Engineer: The target is the thiamine biosynthesis protein ThiS from a Gemmatimonadota bacterium, possibly just one domain of it: MVSGNNKIEAMVNGETREIAKGLLVSELLESLELNPLLVVVELNEVIVSRERFSEIEICHGDKVELVHFVGGG

The starting design is an 86-residue minibinder: NFEFRLIPFSEKNRKLLERNKKEKKKLLKKMVKNLKKKGIDLDDYDSFEDISEKDRKFIFKQAKKVRRKLRKELGVKGVEFVIEFD

Folding the sequences together gives this model.
Amino acid sequence: MVSGNNKIEAMVNGETREIAKGLLVSELLESLELNPLLVVVELNEVIVSRERFSEIEICHGDKVELVHFVGGG
Amino acid sequence: NFEFRLIPFSEKNRKLLERNKKEKKKLLKKMVKNLKKKGIDLDDYDSFEDISEKDRKFIFKQAKKVRRKLRKELGVKGVEFVIEFD
Repeated sequence: MVSGNNKIEAMVNGETREIAKGLLVSELLESLELNPLLVVVELNEVIVSRERFSEIEICHGDKVELVHFVGGG
Repeated sequence: NFEFRLIPFSEKNRKLLERNKKEKKKLLKKMVKNLKKKGIDLDDYDSFEDISEKDRKFIFKQAKKVRRKLRKELGVKGVEFVIEFD
């Protein structure tokens, strides 16, 4: 269900989630506790360069795919 | 050395993964095989940063394919796909 004026719905890794209206890709990653240097993000079938994470707003109906790489000693 | 971790977003998805453990393993093994066919052996890397950008994109494509098949074939809708290096 789409909330009134503060929430939108987007698909994240195949599951629909309610998120804050106006949320940036960088803020989504922060909320998931993901290091932006260690993640590949695809938004609506287009890979988003890391430099643009703080510029791109997630909108209602968007599809976000994330793969997280961890570790390395 | 590396490990795949599929972290479900919900208890429902966790139970589905557990019930379909054999099929999950088949999908991940196929991913490893596909990577090796492209010359990518995850055992050769100590960290994500050692992997070229081109190879990272191909790995991402394969992980997305596994996630799509988990959804379509097994009903597992929400998982975080993690590739962990030692």

How does it sit?

Analyst: All structures and binding effects here are computed predictions, not measurements. The binder's second strand pairs with the target's backbone at His68, Val70 and Gly72. Its second helix covers target Val67 and the neighboring strands, while its loops reach target Glu15, Leu38 and Phe69.

Engineer: Mutations always refer to the binder, and each design is compared with the parent, the best so far. What about Phe60 to Arg with Arg67 to Trp?

Analyst: Phe60 rests on target Val40, Glu42, Glu65, Leu66 and Val67. Arg67 forms a salt bridge with target Glu65 and hydrogen bonds to Asn13 and the Leu66 backbone. Computed binding goes down, and no reliable complex emerges. Putting charge on a largely nonpolar patch and removing a salt bridge could each be responsible.

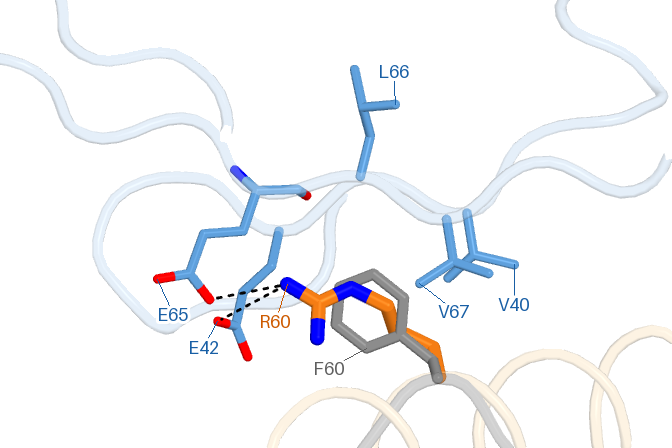
Phe60 to Arg near target Val40, Glu42 and Val67, with the old side chain gray, the new one orange and target residues blue. These views use one predicted model apiece and draw its polar contacts as dashes; the text goes by what most predictions agree on, which may be fewer bonds.

Engineer: And Phe60 to Trp with Glu84 to Met?

Analyst: Phe60 covers that same patch, and Glu84 lies against target Val70. The pair scores below the parent, with its placement uncertain. Tryptophan may be too large for the site, though the methionine could also contribute.

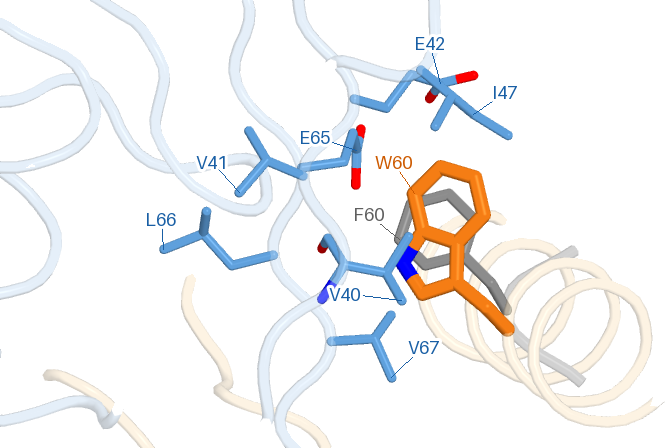
Phe60 to Trp among target Val40, Glu42, Ile47 and Val67.

Engineer: What does Arg5 to Ile do?

Analyst: Arg5, on the first strand, has no lasting contact with the target. Predicted affinity is about the same. Isoleucine stays out of the interface too, although binder Val82 picks up target His68.

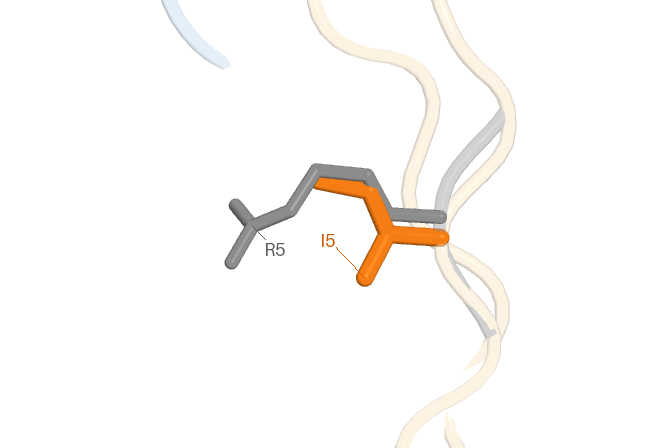
Arg5 to Ile, with no target residue close enough to draw.

Engineer: How about Arg67 to Lys with Glu80 to Ala?

Analyst: Arg67 holds its polar network around target Glu65, and Glu80 hydrogen bonds to target His68. The combination is predicted to impair binding, and its docking is too uncertain to read. Lysine keeps the charge, whereas alanine cannot make the side-chain hydrogen bond, but their effects aren't separated.

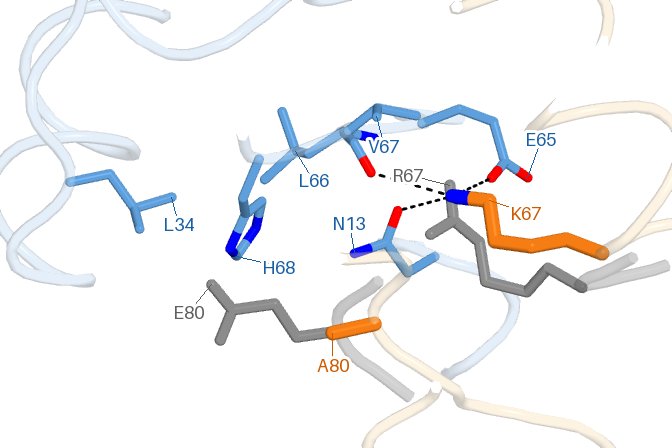
Arg67 to Lys and Glu80 to Ala, with target Asn13, Glu65 and His68.

Engineer: What happens with Ile59 to Phe and Phe81 to Met?

Analyst: Ile59 touches target Phe69, and Phe81 pairs with the backbone of target His68. Predicted affinity falls, leaving no dependable binding geometry. Reshaping these nonpolar side chains may disturb how the helix and strand sit together.

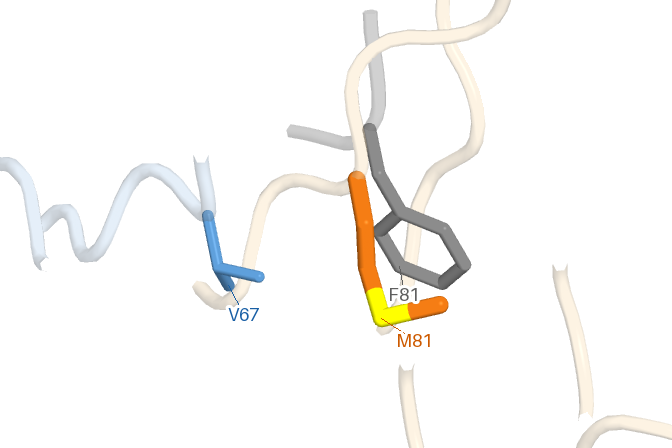
Phe81 to Met beside target Val67.

Engineer: And Ser47 to Glu with Arg67 to Lys?

Analyst: Ser47 sits in a loop against target Gly72, while Arg67 links target Asn13, Glu65 and Leu66. This design scores level with the parent. Glu47 still touches Gly72, and Lys67 keeps the salt bridge and hydrogen bonds, though not the packing on Asn13. Lysine seems an adequate substitute here, which casts some suspicion on Ala80 in the earlier pair.

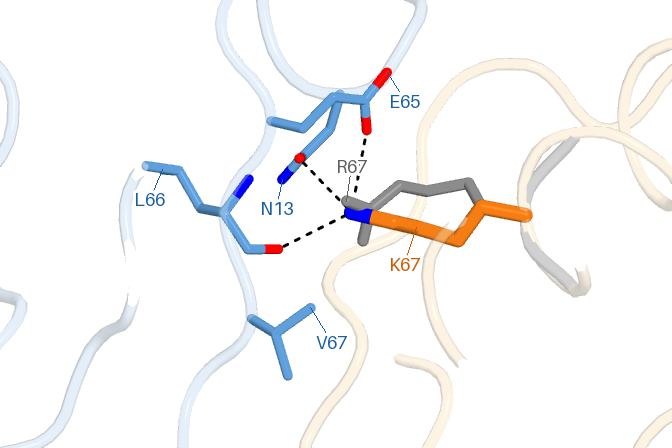
Arg67 to Lys with target Asn13, Glu65, Leu66 and Val67.

Engineer: What about Ser47 to Gln with Ile83 to Tyr?

Analyst: Ser47 meets target Gly72. Ile83 leans on target Phe69 and bonds to the backbone of His68 and Val70. The pair is computed to be unfavorable, and the binder's position becomes unclear. Since position 47 has accepted the similarly sized glutamate, the likelier cause is tyrosine crowding the paired strands.

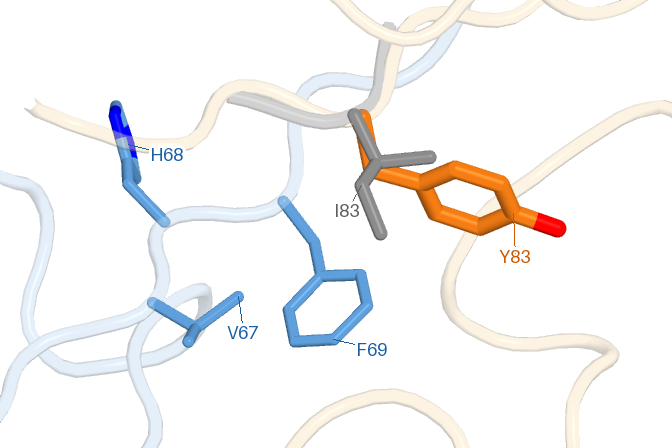
Ile83 to Tyr near target Val67, His68 and Phe69.

Engineer: How does Gly78 to Ala fare?

Analyst: Gly78, in the loop before the second strand, only grazes target Asn13 and Glu15. Computed binding hardly moves. The new methyl group reaches Glu15, and binder Phe48 trades target Leu38 for Val40, apparently for no net gain.

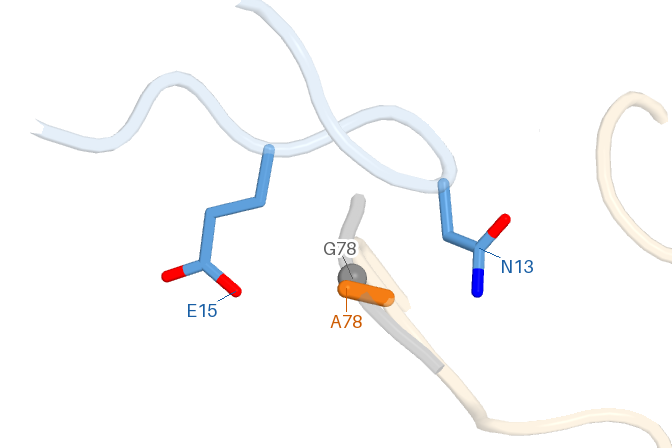
Gly78 to Ala beside target Asn13 and Glu15.

Engineer: And the binder's own Asn13 to Tyr, with Val79 to Thr?

Analyst: Binder Asn13, in the first helix, brushes target Glu15, and Val79 brushes target Asn13. Predicted affinity holds steady. Tyr13 hydrogen bonds to Glu15, and Thr79 makes a backbone hydrogen bond with target Asn13. Such bonds may do little more than replace bonds to water.

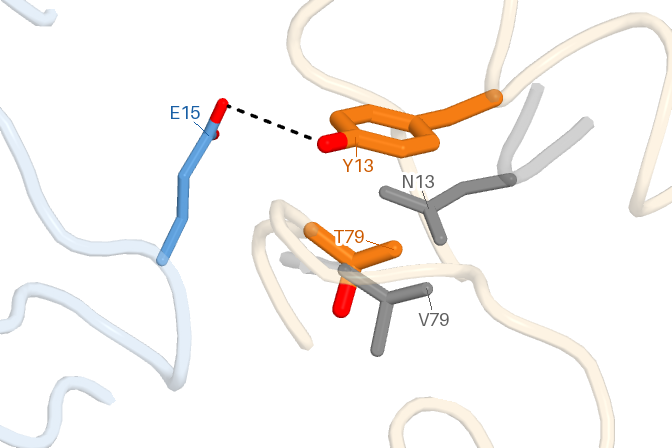
Binder Val79 to Thr and Asn13 to Tyr, with target Glu15.

Engineer: What does Phe85 to Tyr change?

Analyst: Phe85 contacts target Phe69 and pairs with the backbone of Val70 and Gly72. The mutation is computed to be roughly neutral. Tyr85 retains only the Val70 bond, while binder Val82 gains target His68, so this end of the strand seems to have some slack.

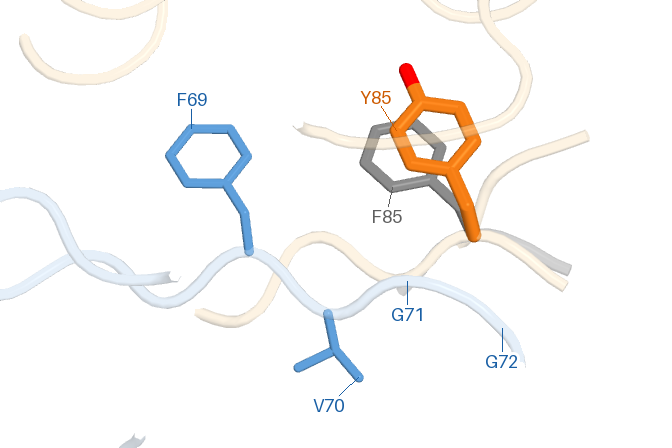
Phe85 to Tyr alongside target Phe69, Val70, Gly71 and Gly72.

Engineer: What about Phe9 to Lys?

Analyst: Phe9 lies in a loop, against target Asn13 and Glu15. Computed binding goes up by a large margin, and this becomes the parent. Lys9 makes no persistent contact itself. However, binder Gly78 now pairs with the backbone of target Asn13, Ile83 reaches target Val67, and Phe48 adds target Val40. The ring may have been a poor match for that polar edge, keeping the neighboring loop from settling.

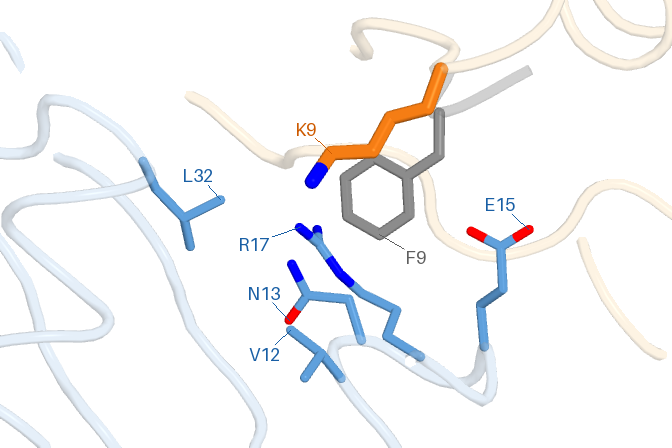
Phe9 to Lys near target Val12, Asn13, Glu15 and Arg17.

Engineer: With Lys9 in place, what about Phe48 to Ile and Arg56 to Gln?

Analyst: Phe48 spans target Leu38, Val40 and Phe69. Arg56, in the second helix, has no stable contact now, though it starts out near target Arg50. This design scores above the parent and replaces it. Ile48 keeps Leu38 and Phe69, binder Ile51 joins in on Phe69, and Gln56 skims target Val40 and Arg50. Closer nonpolar packing or less charge repulsion could explain it, and neither mutation is isolated.

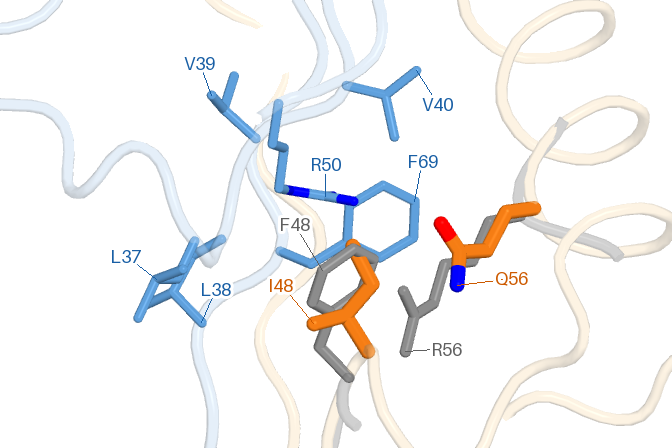
Phe48 to Ile and Arg56 to Gln, with target Leu38, Val40, Arg50 and Phe69.

Engineer: How about Glu80 to Asn?

Analyst: In this parent, Glu80 only lightly touches target Asn13, Leu34 and His68. Predicted affinity falls. Asn80 hydrogen bonds to target Asn13, and binder Lys9 to the backbone of target Val12, but binder Gly78 loses its pairing with Asn13. The new bonds may displace a more useful one.

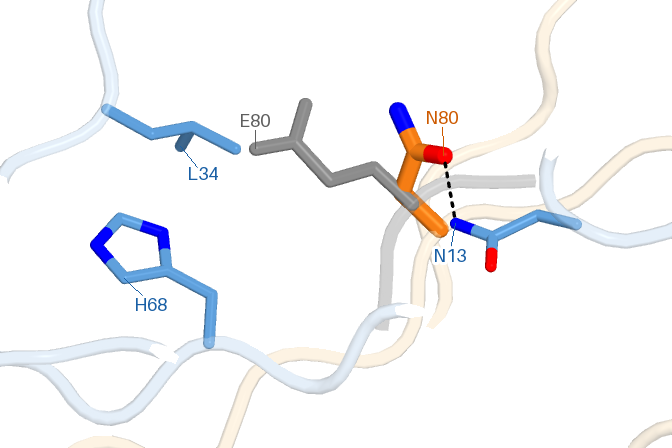
Glu80 to Asn among target Asn13, Leu34 and His68.

Engineer: And Phe81 to Val with Ile83 to Leu?

Analyst: Both pair with the target's backbone at His68, and Ile83 also bonds to Val70 and packs against Val67 and Phe69. Computed binding goes down sharply. Val81 loses its backbone bond, while Leu83 keeps its bonds but gives up Val67. Binder Gly78 releases target Asn13, and binder Ile51 and Phe85 leave target Phe69. These side chains probably help position the whole strand.

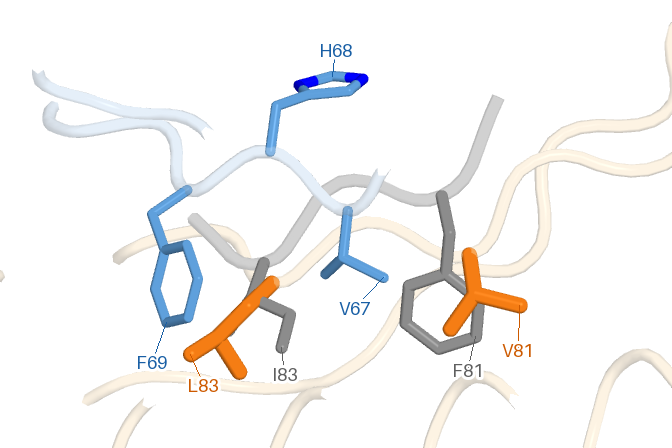
Ile83 to Leu and Phe81 to Val, facing target Val67, His68 and Phe69.

Engineer: What about Arg67 to Lys with Phe81 to Met?

Analyst: Arg67 engages target Asn13, Glu65 and Leu66, and Phe81 pairs with target His68. Together the mutations are predicted to impair binding. The hydrogen bonds and salt bridge at these positions survive, though Lys67 no longer packs on Asn13. Lysine is tolerated in an earlier design, so losing the ring at 81 is the stronger suspect, but the contacts don't settle it.

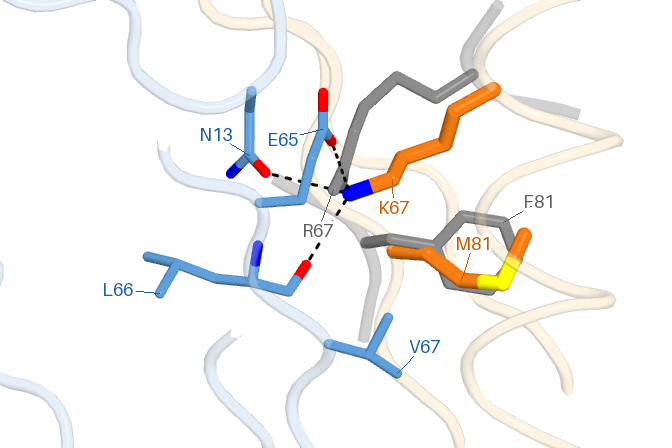
Arg67 to Lys and Phe81 to Met, with target Asn13, Glu65 and Val67.

Engineer: And Ala63 to Val with Phe81 to Leu?

Analyst: Ala63 sits against target Val67, next to where Phe81 bonds to target His68. The design scores far below the parent. Val63 still touches Val67, but Leu81 loses the His68 bond. Binder Ile51 and Ile59 come off target Phe69, and Gly78 off target Asn13. Extra bulk at 63 may lift the helix, compounding the loss of the ring.

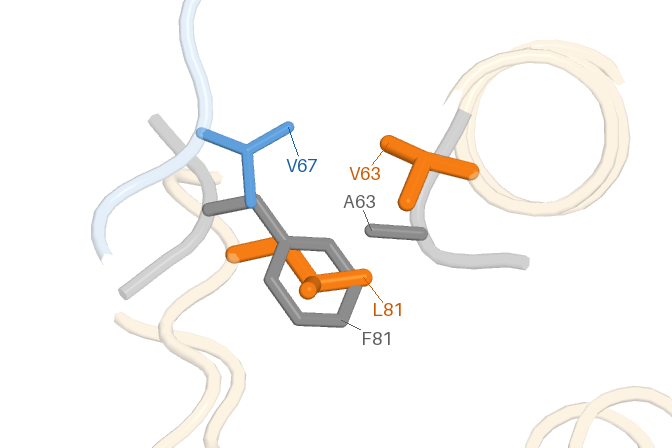
Phe81 to Leu and Ala63 to Val around target Val67.

Engineer: What does Asp46 to Leu do?

Analyst: Asp46 is a loop residue in marginal contact with target Gly71 and Gly72. Computed binding is essentially unchanged. Leucine is just as marginal, and the glycines probably offer it little to grip.

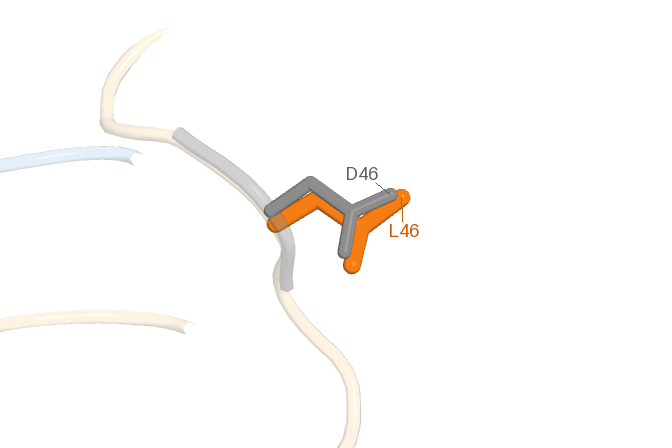
Asp46 to Leu, with no target residue near enough to be shown.

Engineer: How about Arg67 to Val with Phe81 to Leu?

Analyst: Arg67 supplies the salt bridge to target Glu65 and its neighboring hydrogen bonds, and Phe81 the backbone bond to target His68. The pair is computed to be unfavorable. Val67 of the binder makes no lasting contact, Leu81 again loses His68, and Gly78 lets go of target Asn13. A short nonpolar side chain cannot replace the arginine's network, although either mutation could account for the drop.

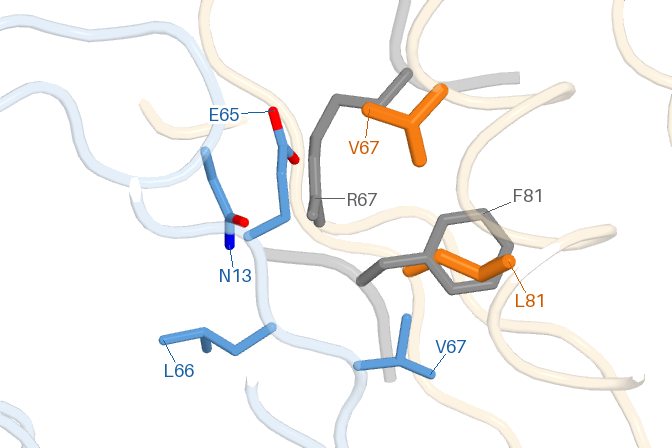
Arg67 to Val and Phe81 to Leu, with target Asn13, Glu65, Leu66 and Val67.

Engineer: What about Glu23 to Lys with Lys61 to Tyr?

Analyst: Glu23 is in the first helix and Lys61 in the second, and neither touches the target consistently. Predicted affinity rises, so both mutations are kept. Tyr61 lies on target Ile47, and binder Lys64 packs against target Glu42, while Lys23 stays clear. A ring covering isoleucine is the more visible explanation, but an effect of the charge reversal at 23 can't be excluded.

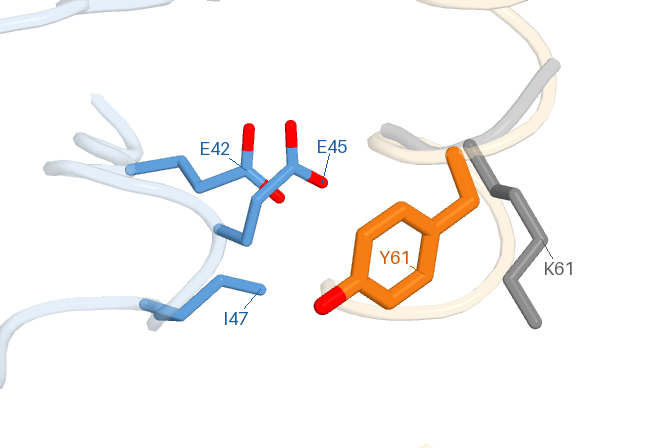
Lys61 to Tyr near target Glu42, Glu45 and Ile47.

Engineer: Which design is best overall?

Analyst: That one, carrying Phe9 to Lys, Glu23 to Lys, Phe48 to Ile, Arg56 to Gln and Lys61 to Tyr. It scores far above the start, and its interface is predicted with confidence. Its sequence is: NFEFRLIPKSEKNRKLLERNKKKKKKLLKKMVKNLKKKGIDLDDYDSIEDISEKDQKFIFYQAKKVRRKLRKELGVKGVEFVIEFD

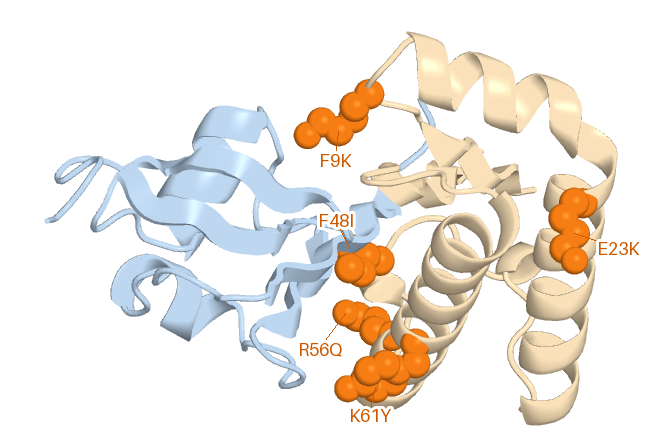
The whole final complex, with the target pale blue, the binder pale orange and side chains that differ from the start as orange spheres.

Engineer: So what does this target want from a binder?

Analyst: The predictions favor a strand paired with target His68 and Val70, carrying Phe81 and Ile83, and preceded by a loop that bonds to the backbone of target Asn13. They favor nonpolar cover beside it: binder Phe60 and a small Ala63 over target Val67, isoleucines at 48, 51 and 59 around target Phe69, and probably Tyr61 on target Ile47. Long, positive side chains suit the acidic rim, with binder Arg67 at target Glu65 and Lys64 at target Glu42 and Glu45.

They argue against phenylalanine at binder position 9, where lysine does much better, and against asparagine at 80. Every design that replaces Phe60, Phe81 or Ile83 scores below its parent, although always with a second mutation present. Extra hydrogen bonds at the edge offer little predicted benefit, especially if they cost the backbone pairing with the target.